Side-chain substitutions in an antibody Fv modelled against a DUF695 protein

The target is a DUF695 domain-containing protein from Actinoplanes, and the sequence used may be a single domain of it. The site is an acid-rich stretch of β-strands together with neighbouring loops.

Target sequence: MTEQAVQIGLDLDGEGLPTSEQVAAVRRLERSIEAAIAADDTGELDGDEFGGGQVTLYLYGPDADRLLASVEQLVKDFPAADRWAELRYGDLDDPSALERRIQL

Starting Fv: VH: EVQLLESGPGLVKPSQTLSLTCTVSGGSFKSKRGVVSWIRQHPGKGLEWIGYIYKDGSTYYNPSLKSRVAMSVDTSKNQFSLTLSSVTAADTAVYYCARQENFFRRLDIWGQGTLVTVSS VL: DIQMTQSPSSLSASVGDRVTIACRASQSIGSYLNWYQQKPGKAPKLLIYATSILASGVPSRFSGSGSGTDFTLTISSVRPEDFATYFCQQAYSYPLTFGQGTKVDIK

Backbone model:
Amino acid sequence: MTEQAVQIGLDLDGEGLPTSEQVAAVRRLERSIEAAIAADDTGELDGDEFGGGQVTLYLYGPDADRLLASVEQLVKDFPAADRWAELRYGDLDDPSALERRIQL
Amino acid sequence: EVQLLESGPGLVKPSQTLSLTCTVSGGSFKSKRGVVSWIRQHPGKGLEWIGYIYKDGSTYYNPSLKSRVAMSVDTSKNQFSLTLSSVTAADTAVYYCARQENFFRRLDIWGQGTLVTVSS
Amino acid sequence: DIQMTQSPSSLSASVGDRVTIACRASQSIGSYLNWYQQKPGKAPKLLIYATSILASGVPSRFSGSGSGTDFTLTISSVRPEDFATYFCQQAYSYPLTFGQGTKVDIK
């Protein structure tokens, strides 16, 4: 079964490592994302990474558009200096898989 | 913040096997789908991609090196390993490990590199 | 394998100059092109991916453009810290392949 991906980027308007308040806010967002994904059965949240004043959320599922749609409003409502999504419409190793970046 | 560091012997004799380790530190490389690539840079020349390995152990090797290269991962130690067998002077290079990010096959975090010299 | 050719192989520039580096792929790679900066004795550092998207922390004086087979990296006003070697890399198919590099020296 083909695995598609959605990667969420959030600019937290800082440098380096996040504050404890920023981490807590991101953890709350992640719980909301997991709940939305479960409700719509669109995929999974595989992890996160903080660095460079940003956080990256890694999401996977069978349909990147449905997966993004299930979490998009939660991401748009999160207070951040900038927000974007990258979508992959196939497996990582598939050279025919299209990839997109969109502004949120 | 995630960091990668290569380690291994600096000098290897011809016909022997070169062995390198890439250790991930400084944060979480938490995705189950993480990918590490190995790249080498010959003296005064460009970059050559050797192959990648997923955290689940799945690999793909550059066809030019496939018969001599093997990669493995020890997730309990956050370590990725590279071996290259039957080395010659042509294998003298700086060897890098790098994190390959999910999108656009970009190598977004690199180790500092380690020089391996193949000489008698 | 997709061959990547950079031009020029080297160039000299003064601080403040506009610098342009070209990269050509042996077949169409769409927008699947990444750029790296490498200073002497250091690892390469990702500058730009997907032709034109700046990596985290990269100054806005760097920009990328192109599509298909012809791509360009531009430094709008070169700074002392920009004197380095620049590599393009196709991200379209495996094996990943790099251009031979363009060395940017101070004039």

Structures and effects on binding are all computed, each outcome reflecting how a structure prediction model scores the interface. Binder residues are marked HC (heavy chain) or LC (light chain), and unmarked residues belong to the target. Numbering is sequential along each chain and follows no antibody scheme. Each design makes one substitution in the best design so far, initially the starting Fv, and is compared with it.

Design 1. HC p.Arg105Ile, in CDR-H3, is far inferior by the score and is dropped. The arginine only grazes the loop residues Leu92, Asp94 and Pro95, yet with isoleucine the complex cannot be modelled reliably. Such light contacts do not explain the loss, though a positive charge may suit this acidic loop.

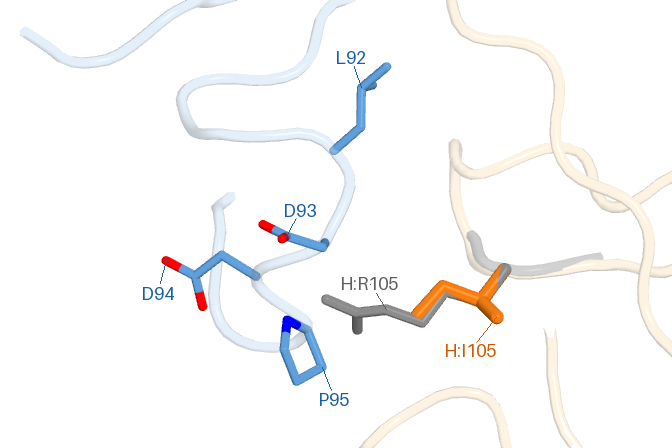
HC p.Arg105Ile beside target Leu92, Asp93, Asp94 and Pro95, with the old side chain gray, the new one orange and target residues blue. Throughout, dashed lines are the polar contacts of just the one model drawn; the text follows the consensus of the predictions, so the two can differ.

Design 2. HC p.Arg106Trp, in CDR-H3, gives a far inferior score and is discarded. The arginine forms a salt bridge with Glu86, whereas the tryptophan variant has no dependable placement on the target. A bulky, neutral ring presumably cannot replace that charge pairing.

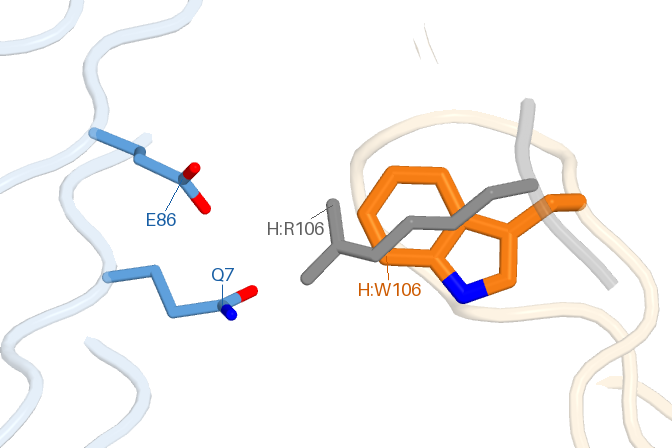
HC p.Arg106Trp with target Gln7 and Glu86.

Design 3. With HC p.Arg99Lys, in CDR-H3, the score is inferior, so arginine stays. Lysine keeps the salt bridge to Glu49, rests against that residue and adds a hydrogen bond to Tyr58. However, HC Glu101 now lies close to Glu49, and repulsion between the two acids may outweigh the gain.

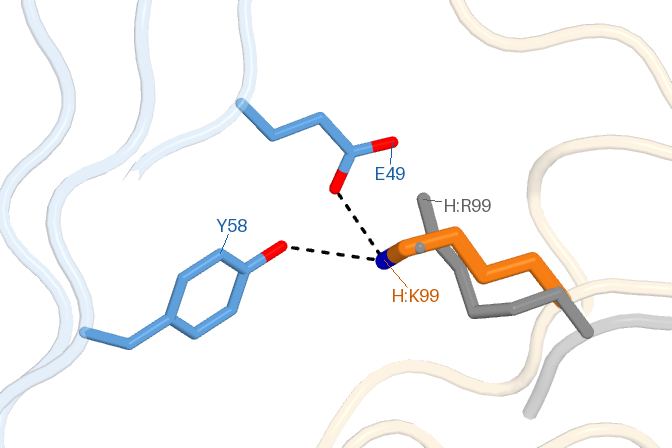
HC p.Arg99Lys with target Glu49 and Tyr58.

Design 4. HC p.Tyr60Asn, in CDR-H2, is superior by the score and yields the best design so far. Neither side chain makes lasting contact with the target, and elsewhere LC Tyr49 stops packing against Glu86. The contacts do not account for the improvement.

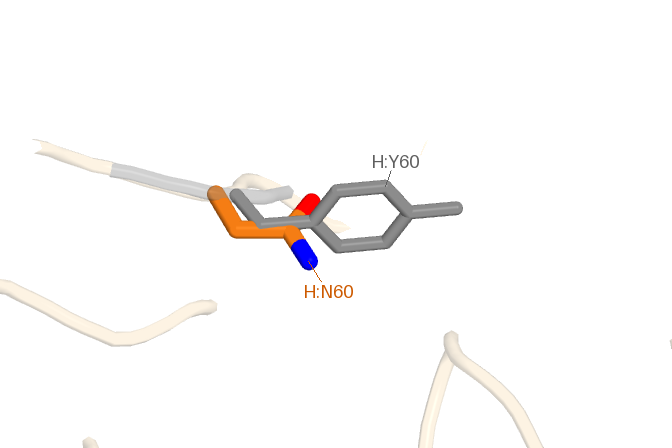
HC p.Tyr60Asn, with no target residue near enough to be drawn.

Design 5. HC p.Asn102Tyr, in CDR-H3, scores as far inferior and is not kept. Asparagine hydrogen-bonds to Gln7 and target Tyr60, whereas tyrosine simply lies against Ala5, Tyr60, Arg88 and Leu92. HC Arg105 comes near the like-charged Arg88, and the HC Glu101 packing with Tyr58 and LC Tyr32 bond to Glu99 are lost. The ring seems to disturb a polar arrangement that the small amide fits.

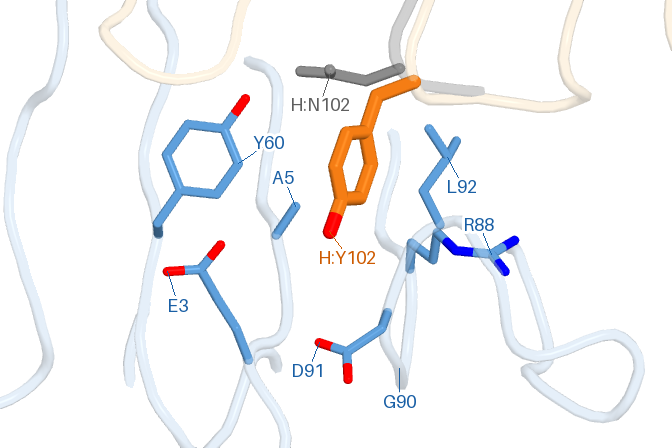
HC p.Asn102Tyr among target Glu3, Ala5, Tyr60, Arg88, Gly90, Asp91 and Leu92.

Design 6. LC p.Tyr32Asn, in CDR-L1, is inferior by the score and is set aside. Tyrosine hydrogen-bonds to Glu99, but the shorter asparagine has no persistent target contact. CDR-H3 also loses contacts with Gln7, Tyr58 and Glu99, which new packing at Glu86 and Leu92 apparently does not offset.

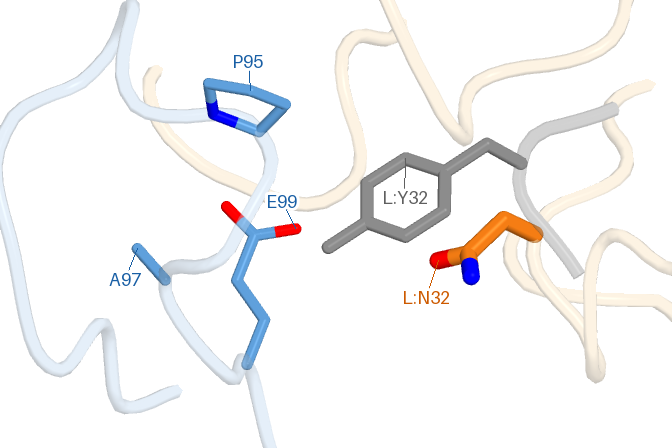
LC p.Tyr32Asn near target Pro95, Ala97 and Glu99.

Design 7. For HC p.Arg33Lys, in CDR-H1, the score is far inferior, and arginine is retained. Arginine forms salt bridges with Glu3, Glu44 and Asp46 and leans on target Tyr60. Lysine keeps only the Glu3 bridge and the Tyr60 contact, although its neighbours gain some packing. The broad guanidinium group probably spans this acid cluster in a way that a single amino group cannot.

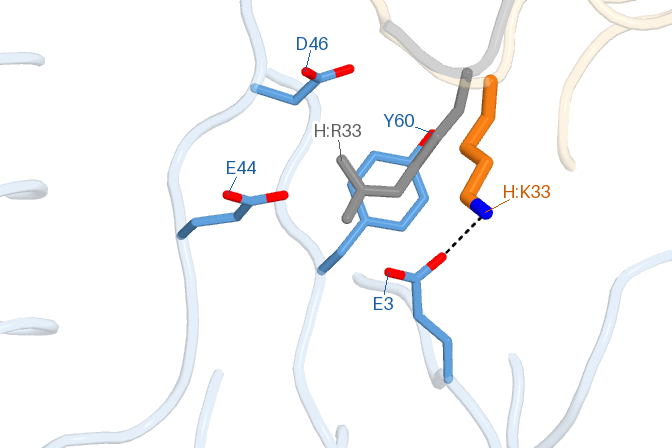
HC p.Arg33Lys with target Glu3, Glu44, Asp46 and Tyr60.

Design 8. HC p.Glu101Met, in CDR-H3, proves far inferior by the score and is rejected. Methionine still rests against Tyr58 but lacks the glutamate's hydrogen bonds to Gln7 and Tyr58. HC Asn102 also releases Gln7, and HC Phe103 leaves Glu99. The carboxylate appears to position this part of the loop.

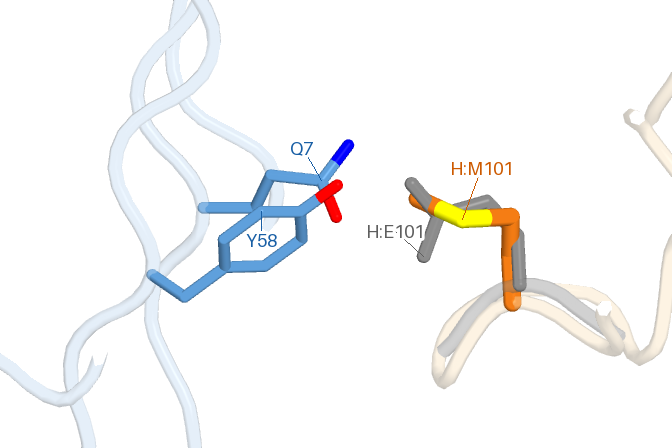
HC p.Glu101Met with target Gln7 and Tyr58.

Design 9. LC p.Tyr32Asp returns an inferior score, so tyrosine stays. Like asparagine, aspartate forms no stable target contact in place of the bond to Glu99, and the same CDR-H3 contacts disappear. Since neutral and acidic replacements fare alike, the lost reach and bulk of the ring are a likelier cause than charge.

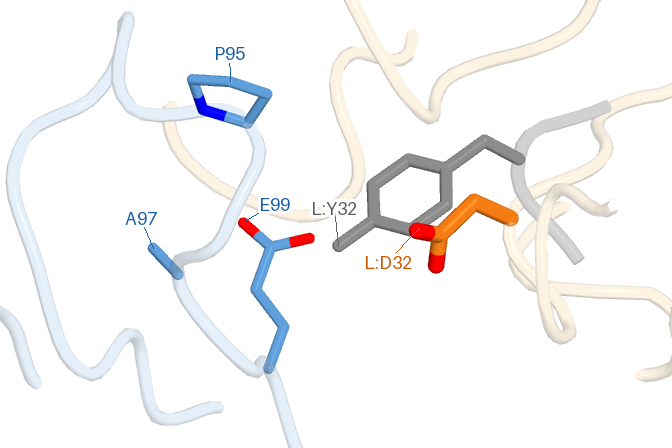
LC p.Tyr32Asp near target Pro95, Ala97 and Glu99.

Design 10. HC p.Glu101Pro is far inferior by the score and is not carried forward. Proline loses both the hydrogen bonds and the Tyr58 packing, and its neighbours again let go of Gln7 and Glu99, despite new packing elsewhere. Proline may also constrain the backbone, but the defect it shares with methionine is the missing carboxylate.

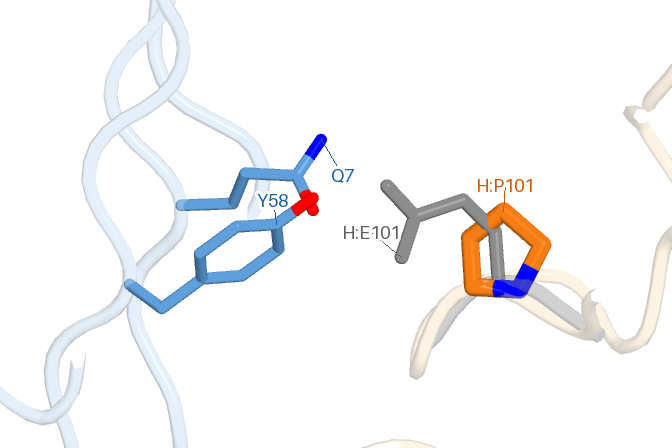
HC p.Glu101Pro with target Gln7 and Tyr58.

Design 11. LC p.Tyr92Phe, in CDR-L3, leaves the score essentially unchanged and is not adopted. Both rings merely brush Pro95, so the hydroxyl seems to contribute little.

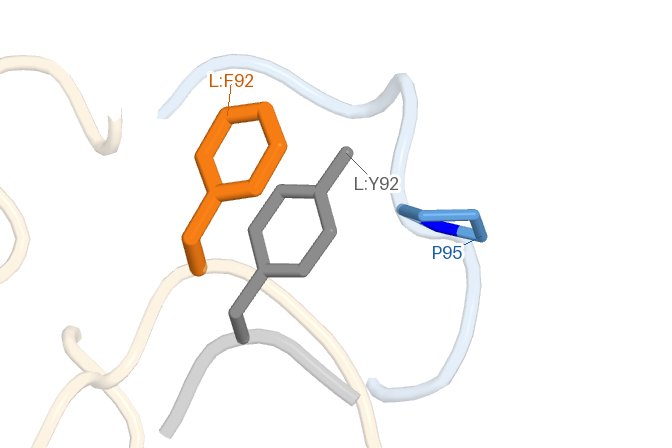
LC p.Tyr92Phe beside target Pro95.

Design 12. LC p.Tyr92Ile is about equivalent by the score, and tyrosine remains. Isoleucine makes the same glancing contact with Pro95, suggesting that this peripheral position does not need an aromatic ring.

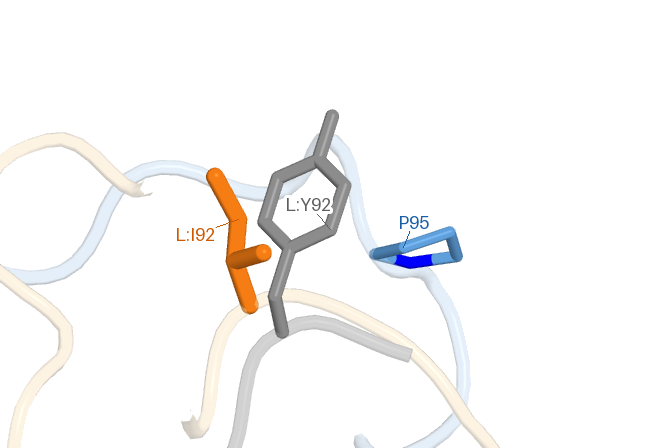
LC p.Tyr92Ile beside target Pro95.

Design 13. HC p.Arg106Lys gives an inferior score and is dropped. The salt bridge with Glu86 dwindles to a marginal contact. Keeping the charge costs less than introducing tryptophan, but arginine's length and geometry appear necessary to hold the bridge.

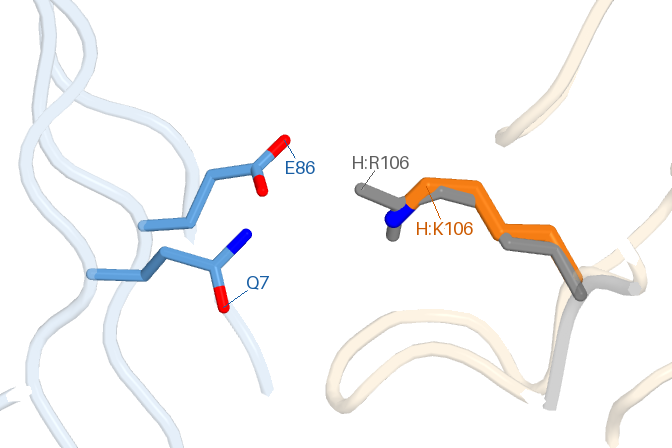
HC p.Arg106Lys with target Gln7 and Glu86.

Design 14. With LC p.Tyr94Phe, in CDR-L3, the score is superior, and the substitution joins HC p.Tyr60Asn in the best design so far. Tyrosine here only skims Asp93, whereas phenylalanine settles against Leu92 and Asp93. HC Tyr52 and HC Arg105 also close on Leu92, and LC Tyr92 on Pro95, although HC Tyr54 leaves Leu92 and LC Tyr32 loses a hydrogen bond to Glu99. Removing the hydroxyl plausibly allows a snugger nonpolar fit around the leucine.

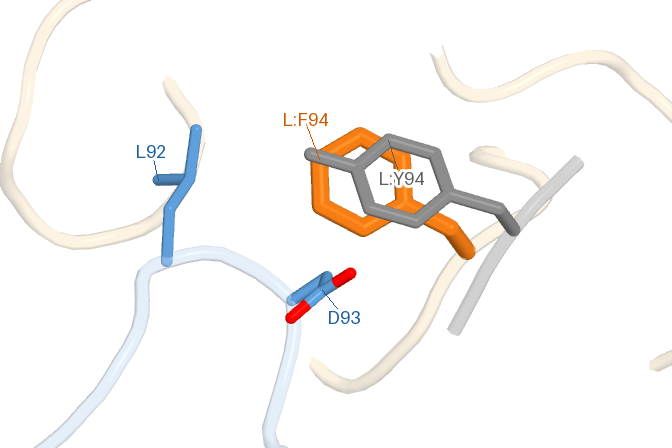
LC p.Tyr94Phe with target Leu92 and Asp93.

Design 15. HC p.Ser31Arg, in CDR-H1, is inferior by the score and is discarded. Arginine trades the serine's hydrogen bond to Asp46 for packing against Asp46 and Tyr58 and a salt bridge to Glu49. HC Arg33 gains contacts, while HC Asn102 loses a backbone hydrogen bond to Arg88. The contacts give no clear explanation, though HC Arg99 already pairs with Glu49, so another cation may add little.

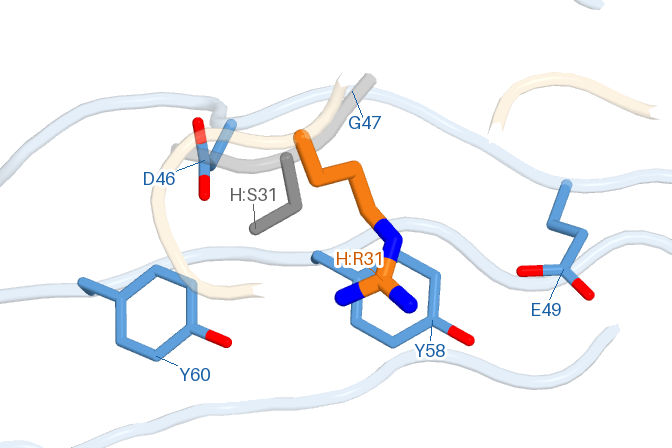
HC p.Ser31Arg with target Asp46, Gly47, Glu49, Tyr58 and Tyr60.

Design 16. HC p.Asn102Tyr, now alongside LC p.Tyr94Phe, scores as inferior and is not kept. Packing against Ala5, target Tyr60, Arg88 and Leu92 replaces hydrogen bonds to Gln7, Tyr60 and Arg88. HC Arg105 again approaches Arg88, and HC Glu101 loses its hold on Tyr58. The penalty is milder than in design 5, but the cause is probably the same.

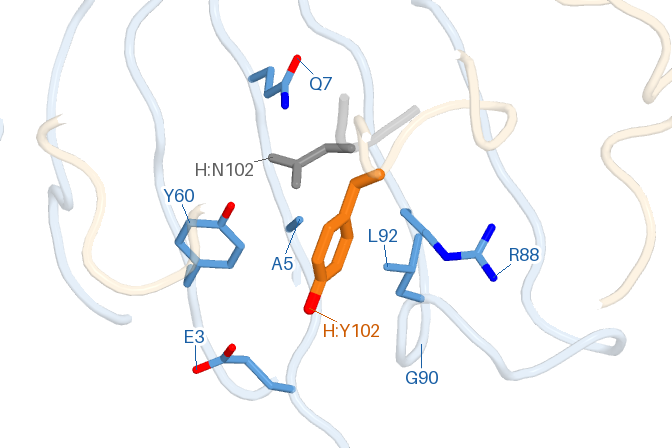
HC p.Asn102Tyr among target Glu3, Ala5, Gln7, Tyr60, Arg88, Gly90 and Leu92.

Design 17. HC p.Phe103Val, in CDR-H3, is superior by the score and is carried into the best design so far. Valine gives up the ring's contacts with Ala5 and Leu87 but still sits against Gln7, Glu86, Arg88 and Glu99. HC Phe104 now meets Glu86, HC Tyr54 regains Leu92 and HC Arg33 makes a backbone hydrogen bond to Asp46, while HC Asn102 loses its bond to Gln7. The smaller side chain may let the surrounding loops seat more closely.

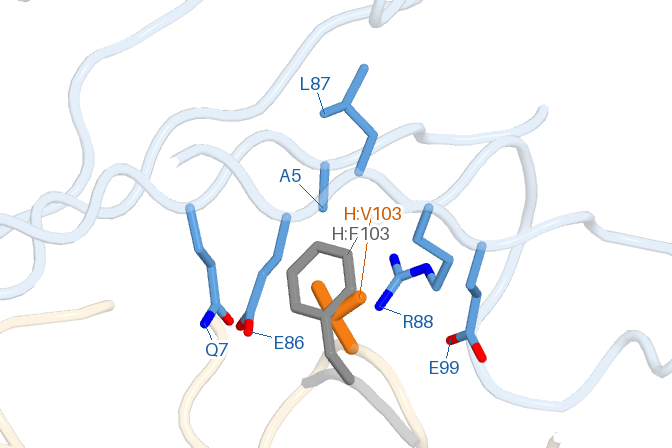
HC p.Phe103Val among target Ala5, Gln7, Glu86, Leu87, Arg88 and Glu99.

Design 18. For HC p.Lys32Tyr, in CDR-H1, the score is far inferior, so lysine stays. Lysine forms a salt bridge with Glu44 and holds Asp46 through packing and a backbone hydrogen bond. Tyrosine keeps none of these, and contacts with Leu92, Pro95 and Glu99 also lapse. Losing a charged anchor probably loosens the wider interface.

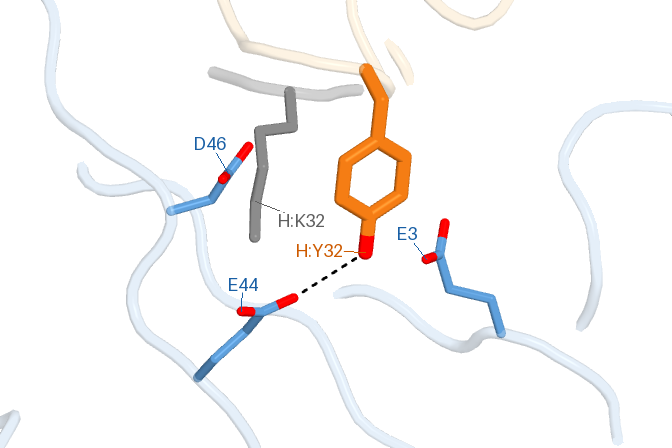
HC p.Lys32Tyr with target Glu3, Glu44 and Asp46.

The overall best is design 17, which combines HC p.Tyr60Asn, HC p.Phe103Val and LC p.Tyr94Phe. It is far superior to the starting Fv by the score, and its interface is predicted with confidence.

Final Fv: VH: EVQLLESGPGLVKPSQTLSLTCTVSGGSFKSKRGVVSWIRQHPGKGLEWIGYIYKDGSTNYNPSLKSRVAMSVDTSKNQFSLTLSSVTAADTAVYYCARQENVFRRLDIWGQGTLVTVSS VL: DIQMTQSPSSLSASVGDRVTIACRASQSIGSYLNWYQQKPGKAPKLLIYATSILASGVPSRFSGSGSGTDFTLTISSVRPEDFATYFCQQAYSFPLTFGQGTKVDIK

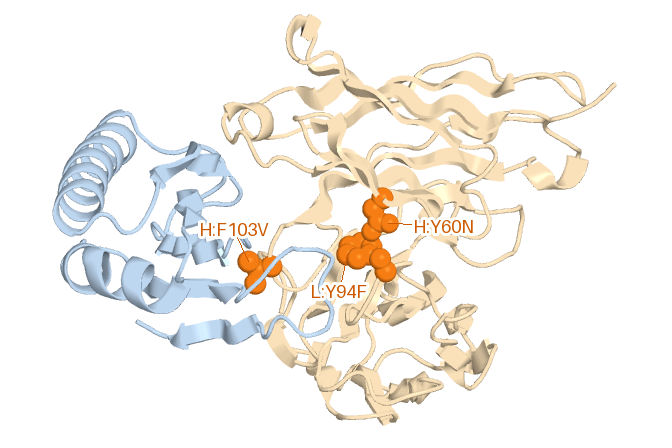
The whole final complex, with the target pale blue, the binder pale orange and side chains that differ from the start as orange spheres.

The predictions favor a binder that meets the target's acids with well-placed cations: HC Lys32 at Glu44, HC Arg33 across Glu3, Glu44 and Asp46, HC Arg99 at Glu49 and HC Arg106 at Glu86. They also favor HC Arg105 beside the Leu92 loop. Gln7, Tyr58 and target Tyr60 are best served by the hydrogen-bonding HC Glu101 and HC Asn102, and Glu99 by the long ring of LC Tyr32. Nonpolar side chains suit HC position 103, where valine is preferred to phenylalanine, and LC position 94, where phenylalanine meets Leu92. LC position 92 tolerates either hydrophobic replacement tried, and the preference for asparagine at HC position 60 is unexplained. For predicted binding, the changes to avoid are exchanging the salt-bridging arginines for lysine, trading charged or hydrogen-bonding anchors for hydrophobic bulk or proline, shortening LC Tyr32, and replacing HC Ser31 with arginine.